The target was the bacterial plasmid stabilization system protein ParE.

Target sequence: MAYNVRIMEKAEQDLSEIVTYFTDKLCNPKAAESLLEEFLEEKNNISDNPYMYPLSNDSVLQSEGYHRFLFKKNYIALYLIDDNEKEVYIMRIFYAKRDYANLI

Starting antibody Fv, with VH and VL each numbered sequentially: VH: EVQLVQSGAEVKKPGESLKISCKGSGYTFTDHDIGWVRQMPGKGLEWMGIINPAESGTRYSPSFQGQVTISADKSITTAYLQWSSLKASDTAMYYCARGLGKYSFEYDYWGQGTLVTVSS VL: DIVMTQTPLSSPVTLGQPASISCRSSQSLTFFNAVTFLSWLQQRPGQPPRLLIYKASNRASGVPDRFSGSGAGTDFTLKISRVEAEDVGVYYCMQTLERPPTFGGGTKVEIK

Predicted complex (target, then binder):
């Protein structure tokens, strides 16, 4: 049973900034395409099974129910699950080596 | 040169099992997903599912979930599509196709097709 | 599932004249204003499908430059600038944004 996966406004902005960084700063549109393709595959995976990925390793985020998946090696998407509405909310997307717990 | 060579045409009766194959050559098999596409006689194309051979990860169209099994044997660079119990409505042409990469549905090479005919 | 609608169903064309095929999707195929997940396939009579265009406008290897794709969002066009005899066949659009990927119903190009 598939969940409806929604990319929330801040996550859309996060992902757009990453894409712009690859296309404009790194001048590497192919890397941006690959990143987006990996993100879409993971979005499809959590639609099929939102519990396939663990809760965040950060204790505060974990206590708030945030799950996470990694894509393109270095990027983390944080998401929440609403079982009652059969929805998943992708809340934020960060570079994995960043101290992102304070930026939620 | 990249090739996908499929097993030959099959004539079957309802209730019989079948496993058809798609052998890839000329490329690193585990770097590209393999998708399966059905074309019923005189009809368009229908995506059935995909396998990532490196991880044996499979995904199915909702219309085909539970109807077929997709698998691969990377040691012989071969993907498979199989039915446990064929129906007359399974009569169709079946294509395998190679993705541009592991996360892409752009199919750059296609097998020649396997015609499956299921009749009493 | 994303519904793909192709027009026309049949396009009889005089040799050497242009052909234009339309495809509409039920939702945008353009992702973050960066990538458009739309492909065009050609299926000649008795042959498997062949990739012509990917990501809306990129010609696949070995595809002649008389084939061009355009469009973004929900509306897409495949153009053949000068139809040749080998261009006879059925053309499909295919969205590759969401699983399951889905196809248009096809457009038959034939010589009149």
């Amino acid at each position: 049973m598939a969940y409806n996966v929604r990319i929330m406004e801040k996550a859309e902005q996060d992902l757009s900034e990453i894409v712009t960084y690859f296309t404009d700063k790194l001048c590497n549109p192919k890397a941006a395409e690959s990143l987006l393709e990996e993100f879409l595959e993971e979005k499809n995976n959590i639609s099929d099974n939102p519990y396939m990925y663990p809760l965040s390793n950060d204790s505060v985020l974990q206590s708030e129910g945030y799950h996470r998946f990694l894509f393109k090696k270095n990027y983390i998407a944080l998401y929440l699950i609403d079982d009652n509405e059969k929805e998943v909310y992708i809340m934020r997307i960060f570079y994995a080596k960043r101290d992102y717990a304070n930026l939620i | 040169e990249v090739q996908l060579v499929q097993s030959g045409a099959e004539v079957k009766k309802p209730g019989e099992s079948l496993k058809i194959s798609c052998k890839g050559s000329g490329y690193t098999f585990t770097d590209h997903d393999i998708g399966w596409v059905r074309q019923m006689p005189g009809k368009g194309l229908e995506w059935m599912g995909i396998i990532n051979p490196a991880e044996s990860g499979t995904r199915y169209s909702p219309s085909f979930q539970g109807q077929v099994t997709i698998s691969a044997d990377k040691s012989i660079t071969t993907a498979y599509l199989q039915w446990s119990s064929l129906k007359a409505s399974d009569t169709a042409m079946y294509y395998c196709a190679r993705g541009l990469g592991k996360y892409s549905f752009e199919y750059d090479y296609w097998g020649q097709g396997t015609l499956v005919t299921v009749s009493s | 599932d994303i519904v793909m609608t192709q027009t026309p169903l049949s396009s009889p064309v005089t040799l050497g004249q242009p052909a234009s095929i339309s495809c509409r999707s039920s939702q945008s195929l353009t992702f973050f204003n960066a990538v458009t997940f739309l492909s065009w396939l050609q299926q000649r009579p008795g042959q498997p499908p062949r990739l012509l265009i990917y990501k809306a406008s990129n010609r696949a290897s070995g595809v002649p430059d008389r084939f061009s794709g355009s469009g973004a969002g929900t509306d897409f066009t495949l153009k053949i600038s000068r139809v040749e005899a080998e261009d006879v066949g059925v053309y499909y659009c295919m969205q590759t944004l969401e699983r399951p990927p889905t196809f248009g119903g096809g457009t038959k190009v034939e010589i009149k």

Every structure described here, and every gain, loss or lack of effect, was estimated by computation rather than measured.

The first variant carried VL F31->Y in CDR-L1, where the phenylalanine lay against the hydrophobic ParE residues L36, F39 and L40. The replacement was predicted to improve binding over the starting design, and the variant became the running best. The tyrosine stayed on ParE L36 and L40 but no longer reached F39. Elsewhere, VH Y103 lost contact with ParE E38, and VL R99 lost both its packing and its backbone hydrogen bond with ParE N44. An aromatic ring was preserved, but these contact changes did not explain the gain.

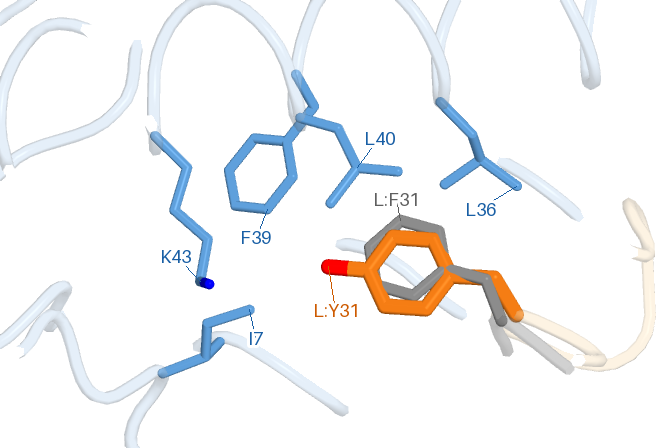
VL F31->Y beside ParE I7, L36, F39, L40 and K43, with the old side chain in gray, the new one in orange and target residues in blue. Dashes in these pictures mark polar contacts in a single prediction; the description keeps to bonds found in a majority of the models.

VL F37->N altered another CDR-L1 phenylalanine, which rested on ParE E37 and L40. The modelled interface deteriorated sharply, and the running best was kept. The variant could not be placed on the target with confidence, so no new contacts could be assigned. A small, polar asparagine probably could not replace the broad nonpolar face that the ring offered to the leucine and to the aliphatic part of the glutamate.

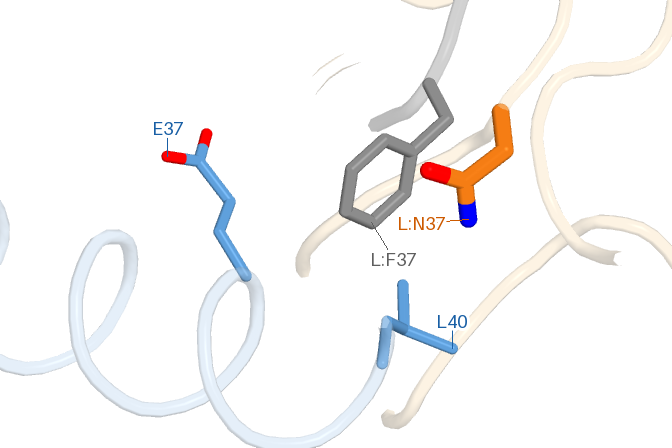
VL F37->N, shown with ParE E37 and L40.

VL F37->Y made a more conservative change at the same site, adding only a hydroxyl to the ring that touched ParE E37 and L40. It too was expected to reduce affinity greatly and was not carried forward. Again, no reliable binding geometry emerged. Aromatic character alone therefore seemed insufficient: the site may have lacked room for the hydroxyl, or may have penalized the burial of a polar group, which would also fit the asparagine result.

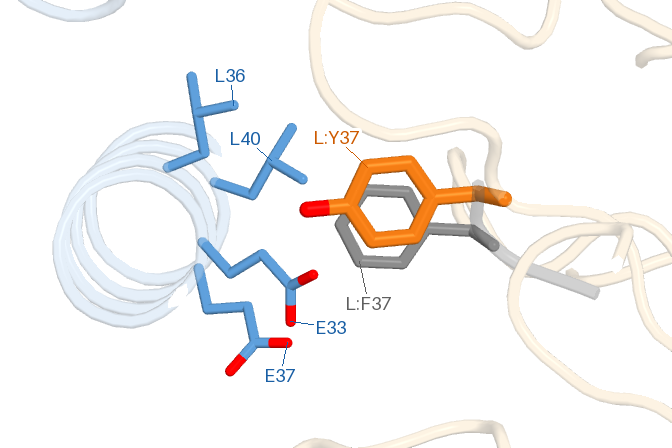
VL F37->Y, shown with ParE E33, L36, E37 and L40.

In CDR-H1, VH D33->F replaced an aspartate that had no consistent contact with the target. This was predicted to stabilize the complex and was adopted into the running best. The new ring lay against ParE E41, while VH R59 gained a salt bridge to the same glutamate. VH Y103 also recovered its contact with ParE E38, as did VL R99 with ParE N44. The benefit plausibly came both from added packing and from removing a negative charge near an acidic stretch of the target helix.

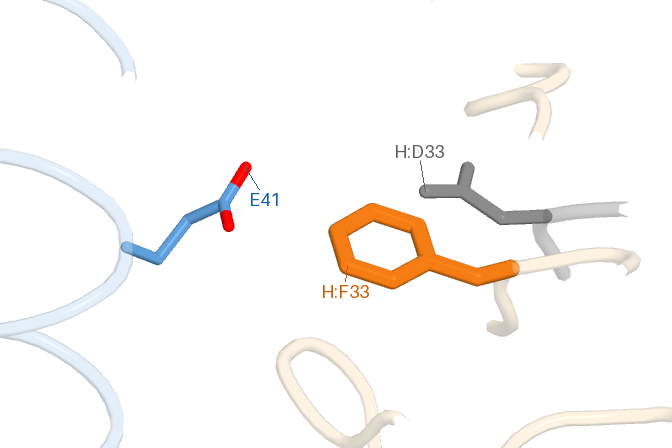
VH D33->F next to ParE E41.

The next variant combined VH F105->Y + VL R99->T. In CDR-H3, F105 only grazed ParE E41, whereas R99 in CDR-L3 lay against ParE N44 and formed a salt bridge with D48. The modelled interface improved, and both replacements were carried forward. VH Y105 packed against ParE E41 and hydrogen-bonded to it, while VL T99 lost the salt bridge and only brushed ParE N44. In addition, VH R59 came to touch ParE N44, VH S104 hydrogen-bonded to ParE E37, and VL L97 met ParE L40. A tyrosine hydroxyl is a good donor for a carboxylate and may have outweighed the lost ion pair, although neither replacement was examined alone.

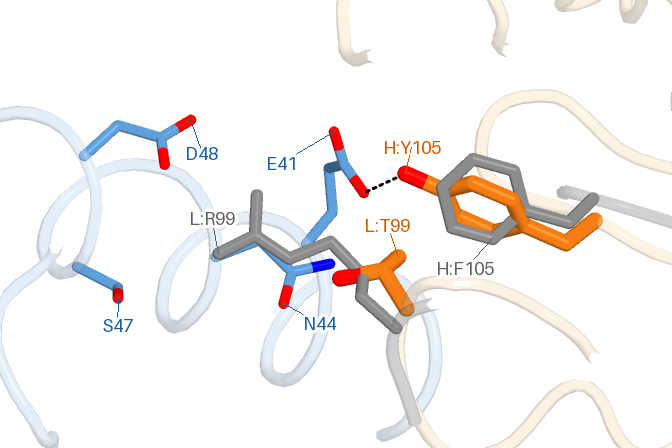
VH F105->Y + VL R99->T, shown with ParE E41, N44, S47 and D48.

VL F32->M exchanged a CDR-L1 ring that spanned ParE E12, L15, S16 and L36 for a flexible hydrophobic chain. Predicted binding was essentially unchanged, so the running best stood. The methionine still contacted ParE L15, S16 and L36 but not E12, and VL L97 lost its contact with ParE L40. Nonpolar coverage of the target leucines appeared to matter more at this position than the ring itself.

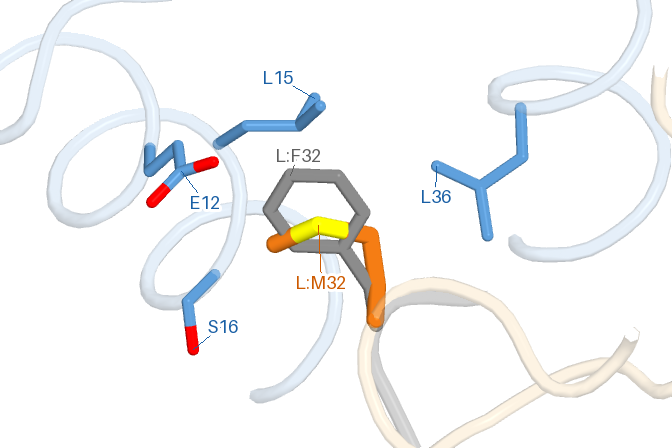
VL F32->M among ParE E12, L15, S16 and L36.

A broader variant carried VH R59->Q + VH Y103->H + VH S104->H + VL F37->A. In CDR-H2, R59 formed salt bridges with ParE E41 and D48, touched N44 and hydrogen-bonded to N45. In CDR-H3, Y103 lay across ParE E37, E38 and E41, and its neighbor S104 hydrogen-bonded to ParE E37. VL F37 covered ParE E37 and L40. Together the replacements were predicted to destabilize the complex severely, and none was kept. The modelled placement was too uncertain for contacts to be read. Loss of VL F37 may have been sufficient, given the earlier variants at that position, but removing the charge of VH R59 or altering CDR-H3 could also have contributed.

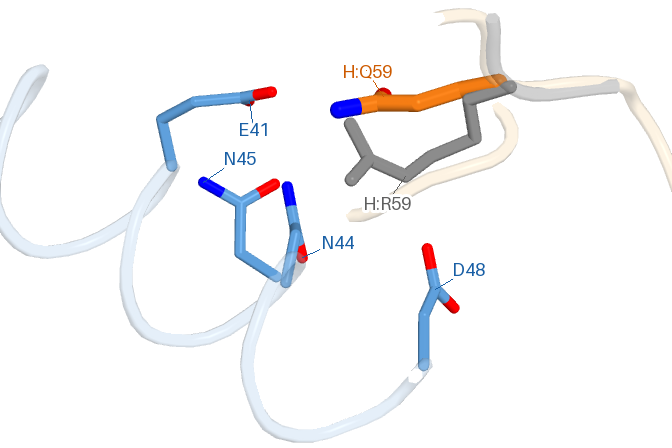
VH R59->Q with ParE E41, N44, N45 and D48, with the variant superimposed on the pose of the earlier design.

Another combination was VH G57->R + VL Y31->F + VL F32->I + VL T99->Q. G57, in CDR-H2, had no stable target contact. VL Y31 touched ParE L36 and L40, VL F32 touched ParE E12, L15, S16 and L36, and VL T99 made only marginal contact with ParE N44. This set was expected to enhance affinity and became the running best. VH R57 reached ParE N45, and VL Q99 settled against ParE N44. The restored VL F31 contacted ParE I7, L15, L36, F39 and L40, while the smaller VL I32 kept to ParE L15 and L36. Isoleucine may have left room for the adjacent ring to sit more fully in this hydrophobic patch, and the longer polar side chains may have added useful contact with the asparagines. No single replacement could be credited, particularly as tyrosine had been preferred at VL 31 in the starting background.

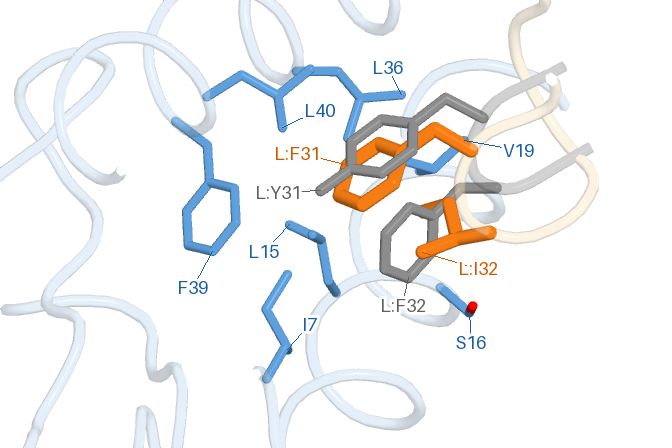
VL Y31->F + VL F32->I, shown with ParE I7, L15, S16, V19, L36, F39 and L40.

VL Y54->R changed a framework tyrosine that did not consistently touch the target. It was expected neither to help nor to hurt appreciably, and the tyrosine was retained. The arginine formed a salt bridge with ParE E33, but ParE E37 lost its hydrogen bond from VH S104 and its contact with VL F37. These changes may have offset one another, or an ion pair at the edge of the interface may simply have been worth little.

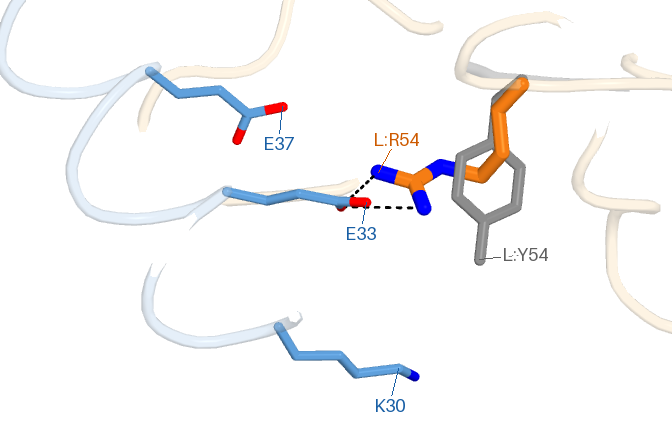
VL Y54->R near ParE K30, E33 and E37.

The following variant carried VH F33->K + VH S104->Y + VL F31->L + VL Y54->W. In the running best, VH F33 leaned on ParE E41, VH S104 hydrogen-bonded to ParE E37, VL F31 engaged ParE I7, L15, L36, F39 and L40, and VL Y54 had no regular partner. The combination was predicted to impair binding strongly and was discarded. VH K33 formed a salt bridge with ParE E41, VH Y104 touched ParE E37 without the hydrogen bond, and VL W54 reached ParE E33. VL L31, however, retained only ParE L40. Packing was also lost between VH Y105 and ParE E41, and between VL V35 and ParE E33. Poorer filling of the hydrophobic patch was a likely cause, though it could not be separated from the other changes.

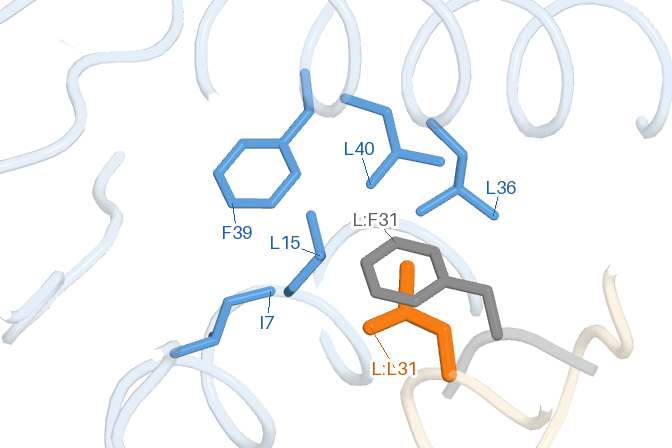
VL F31->L, shown with ParE I7, L15, L36, F39 and L40.

VH R57->K + VH R59->L replaced both CDR-H2 arginines. The first rested on ParE N45, and the second paired with ParE E41 and D48 while also engaging N44 and N45. Affinity was expected to fall, so both arginines stayed. VH K57 hydrogen-bonded to ParE N45, but VH L59 made no lasting contact, and VH Y105 no longer packed against ParE E41. Because lysine preserved a charge and a contact, the loss more probably arose from the leucine, which could supply neither salt bridges nor side-chain hydrogen bonds.

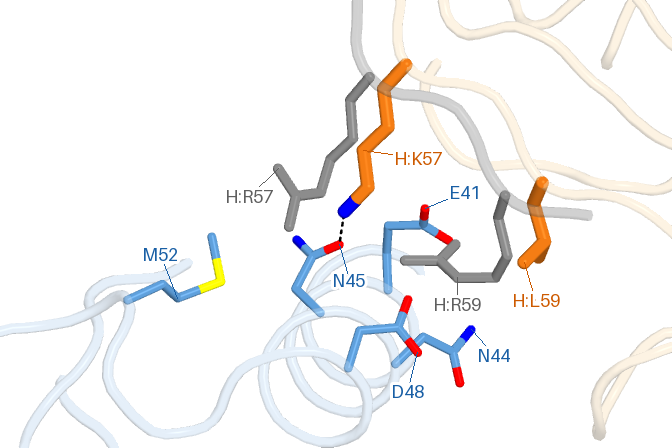
VH R57->K + VH R59->L beside ParE E41, N44, N45, D48 and M52.

VH Y103->N + VL L97->F altered the CDR-H3 tyrosine lying over ParE E37, E38 and E41 and the CDR-L3 leucine touching ParE L40. The predicted stability of the complex remained about the same, and the running best was unchanged. Each new side chain kept the partners of the one it replaced. This suggested that neither site was strict about size, although opposing effects might have cancelled.

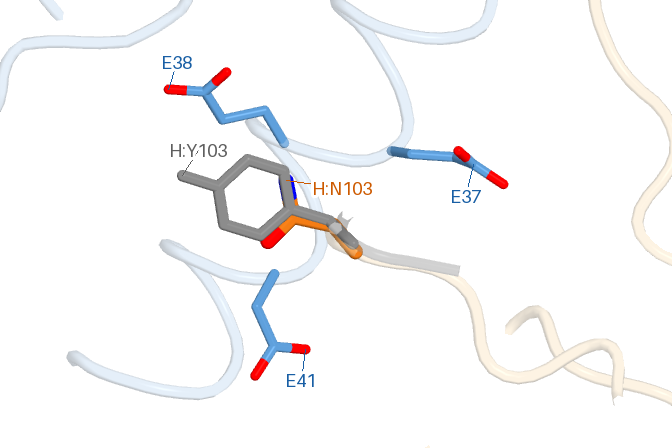
VH Y103->N, shown with ParE E37, E38 and E41.

VL Y54->I placed a branched aliphatic residue at the framework position where tyrosine lacked a stable target contact. The modelled interface was no better or worse to any clear degree, and the replacement was not adopted. Isoleucine likewise found no consistent partner, and the hydrogen bond from VH S104 to ParE E37 disappeared. Together with the arginine variant, this implied that VL 54 was permissive and that the hydrogen bond was not essential.

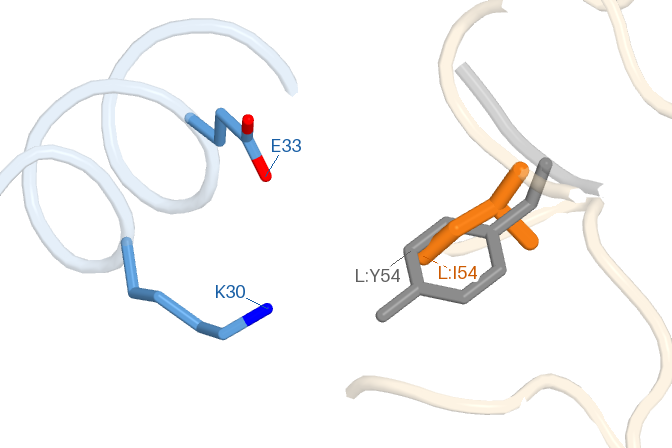
VL Y54->I near ParE K30 and E33.

VL L97->F was then examined alone, enlarging the side chain that met ParE L40. It had no appreciable effect on predicted binding, and leucine was kept. The phenylalanine contacted the same target residue and gained no others, so either hydrophobic group seemed adequate. The result also made it likely that VH Y103->N had been close to neutral in the earlier pair.

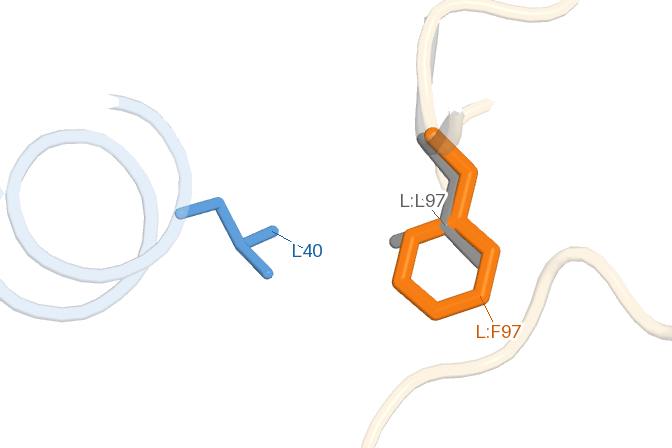
VL L97->F next to ParE L40.

VL E98->Q removed the charge from a CDR-L3 glutamate that made only glancing contact with ParE K43. Expected affinity stayed about level, and the variant did not displace the running best. The glutamine had no persistent contact with the target, suggesting that any attraction between the glutamate and the lysine had contributed little.

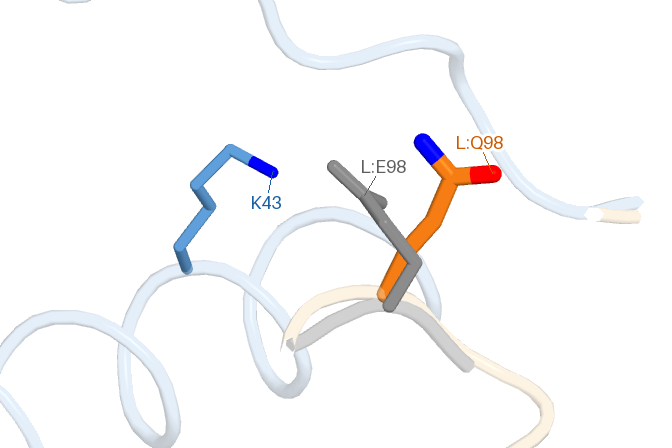
VL E98->Q next to ParE K43.

The best design overall was therefore the one produced by VH G57->R + VL Y31->F + VL F32->I + VL T99->Q. Its net differences from the start were VH D33->F + VH G57->R + VH F105->Y + VL F32->I + VL R99->Q, since VL 31 had returned to phenylalanine. It was predicted to bind far better than the starting design, and its interface was modelled with confidence.

Final sequence: VH: EVQLVQSGAEVKKPGESLKISCKGSGYTFTDHFIGWVRQMPGKGLEWMGIINPAESRTRYSPSFQGQVTISADKSITTAYLQWSSLKASDTAMYYCARGLGKYSYEYDYWGQGTLVTVSS VL: DIVMTQTPLSSPVTLGQPASISCRSSQSLTFINAVTFLSWLQQRPGQPPRLLIYKASNRASGVPDRFSGSGAGTDFTLKISRVEAEDVGVYYCMQTLEQPPTFGGGTKVEIK

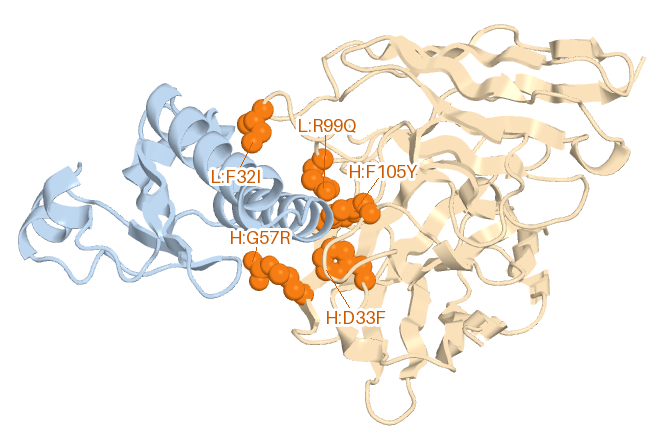
The whole final complex, with ParE in pale blue, the Fv in pale orange and the side chains that differ from the start as orange spheres.

Overall, the predictions favored a binder that met the hydrophobic part of the ParE site with nonpolar CDR-L1 side chains. In the best design, VL F31 and VL I32 covered ParE I7, L15, L36, F39 and L40, and VL F37 lay over ParE E37 and L40. The preferred pattern was an aromatic ring at VL 31, a hydrophobic residue at VL 32 and, in CDR-L3, at VL 97, and specifically phenylalanine at VL 37. Along the acidic and polar helical surface of ParE, from E37 to D48, the predictions favored arginine at VH 59 and phenylalanine over aspartate at VH 33. VH Y105, VH R57 and VL Q99 suited ParE E41, N45 and N44, respectively, though each was supported only in combination. VL 54, VL 98 and probably VH 103 tolerated the replacements tried. The models argued against polar or small residues at VL 37 and, less directly, against losing the ring at VL 31 or the arginine at VH 59. They also indicated that a new salt bridge to this acidic surface was not by itself enough to improve a design.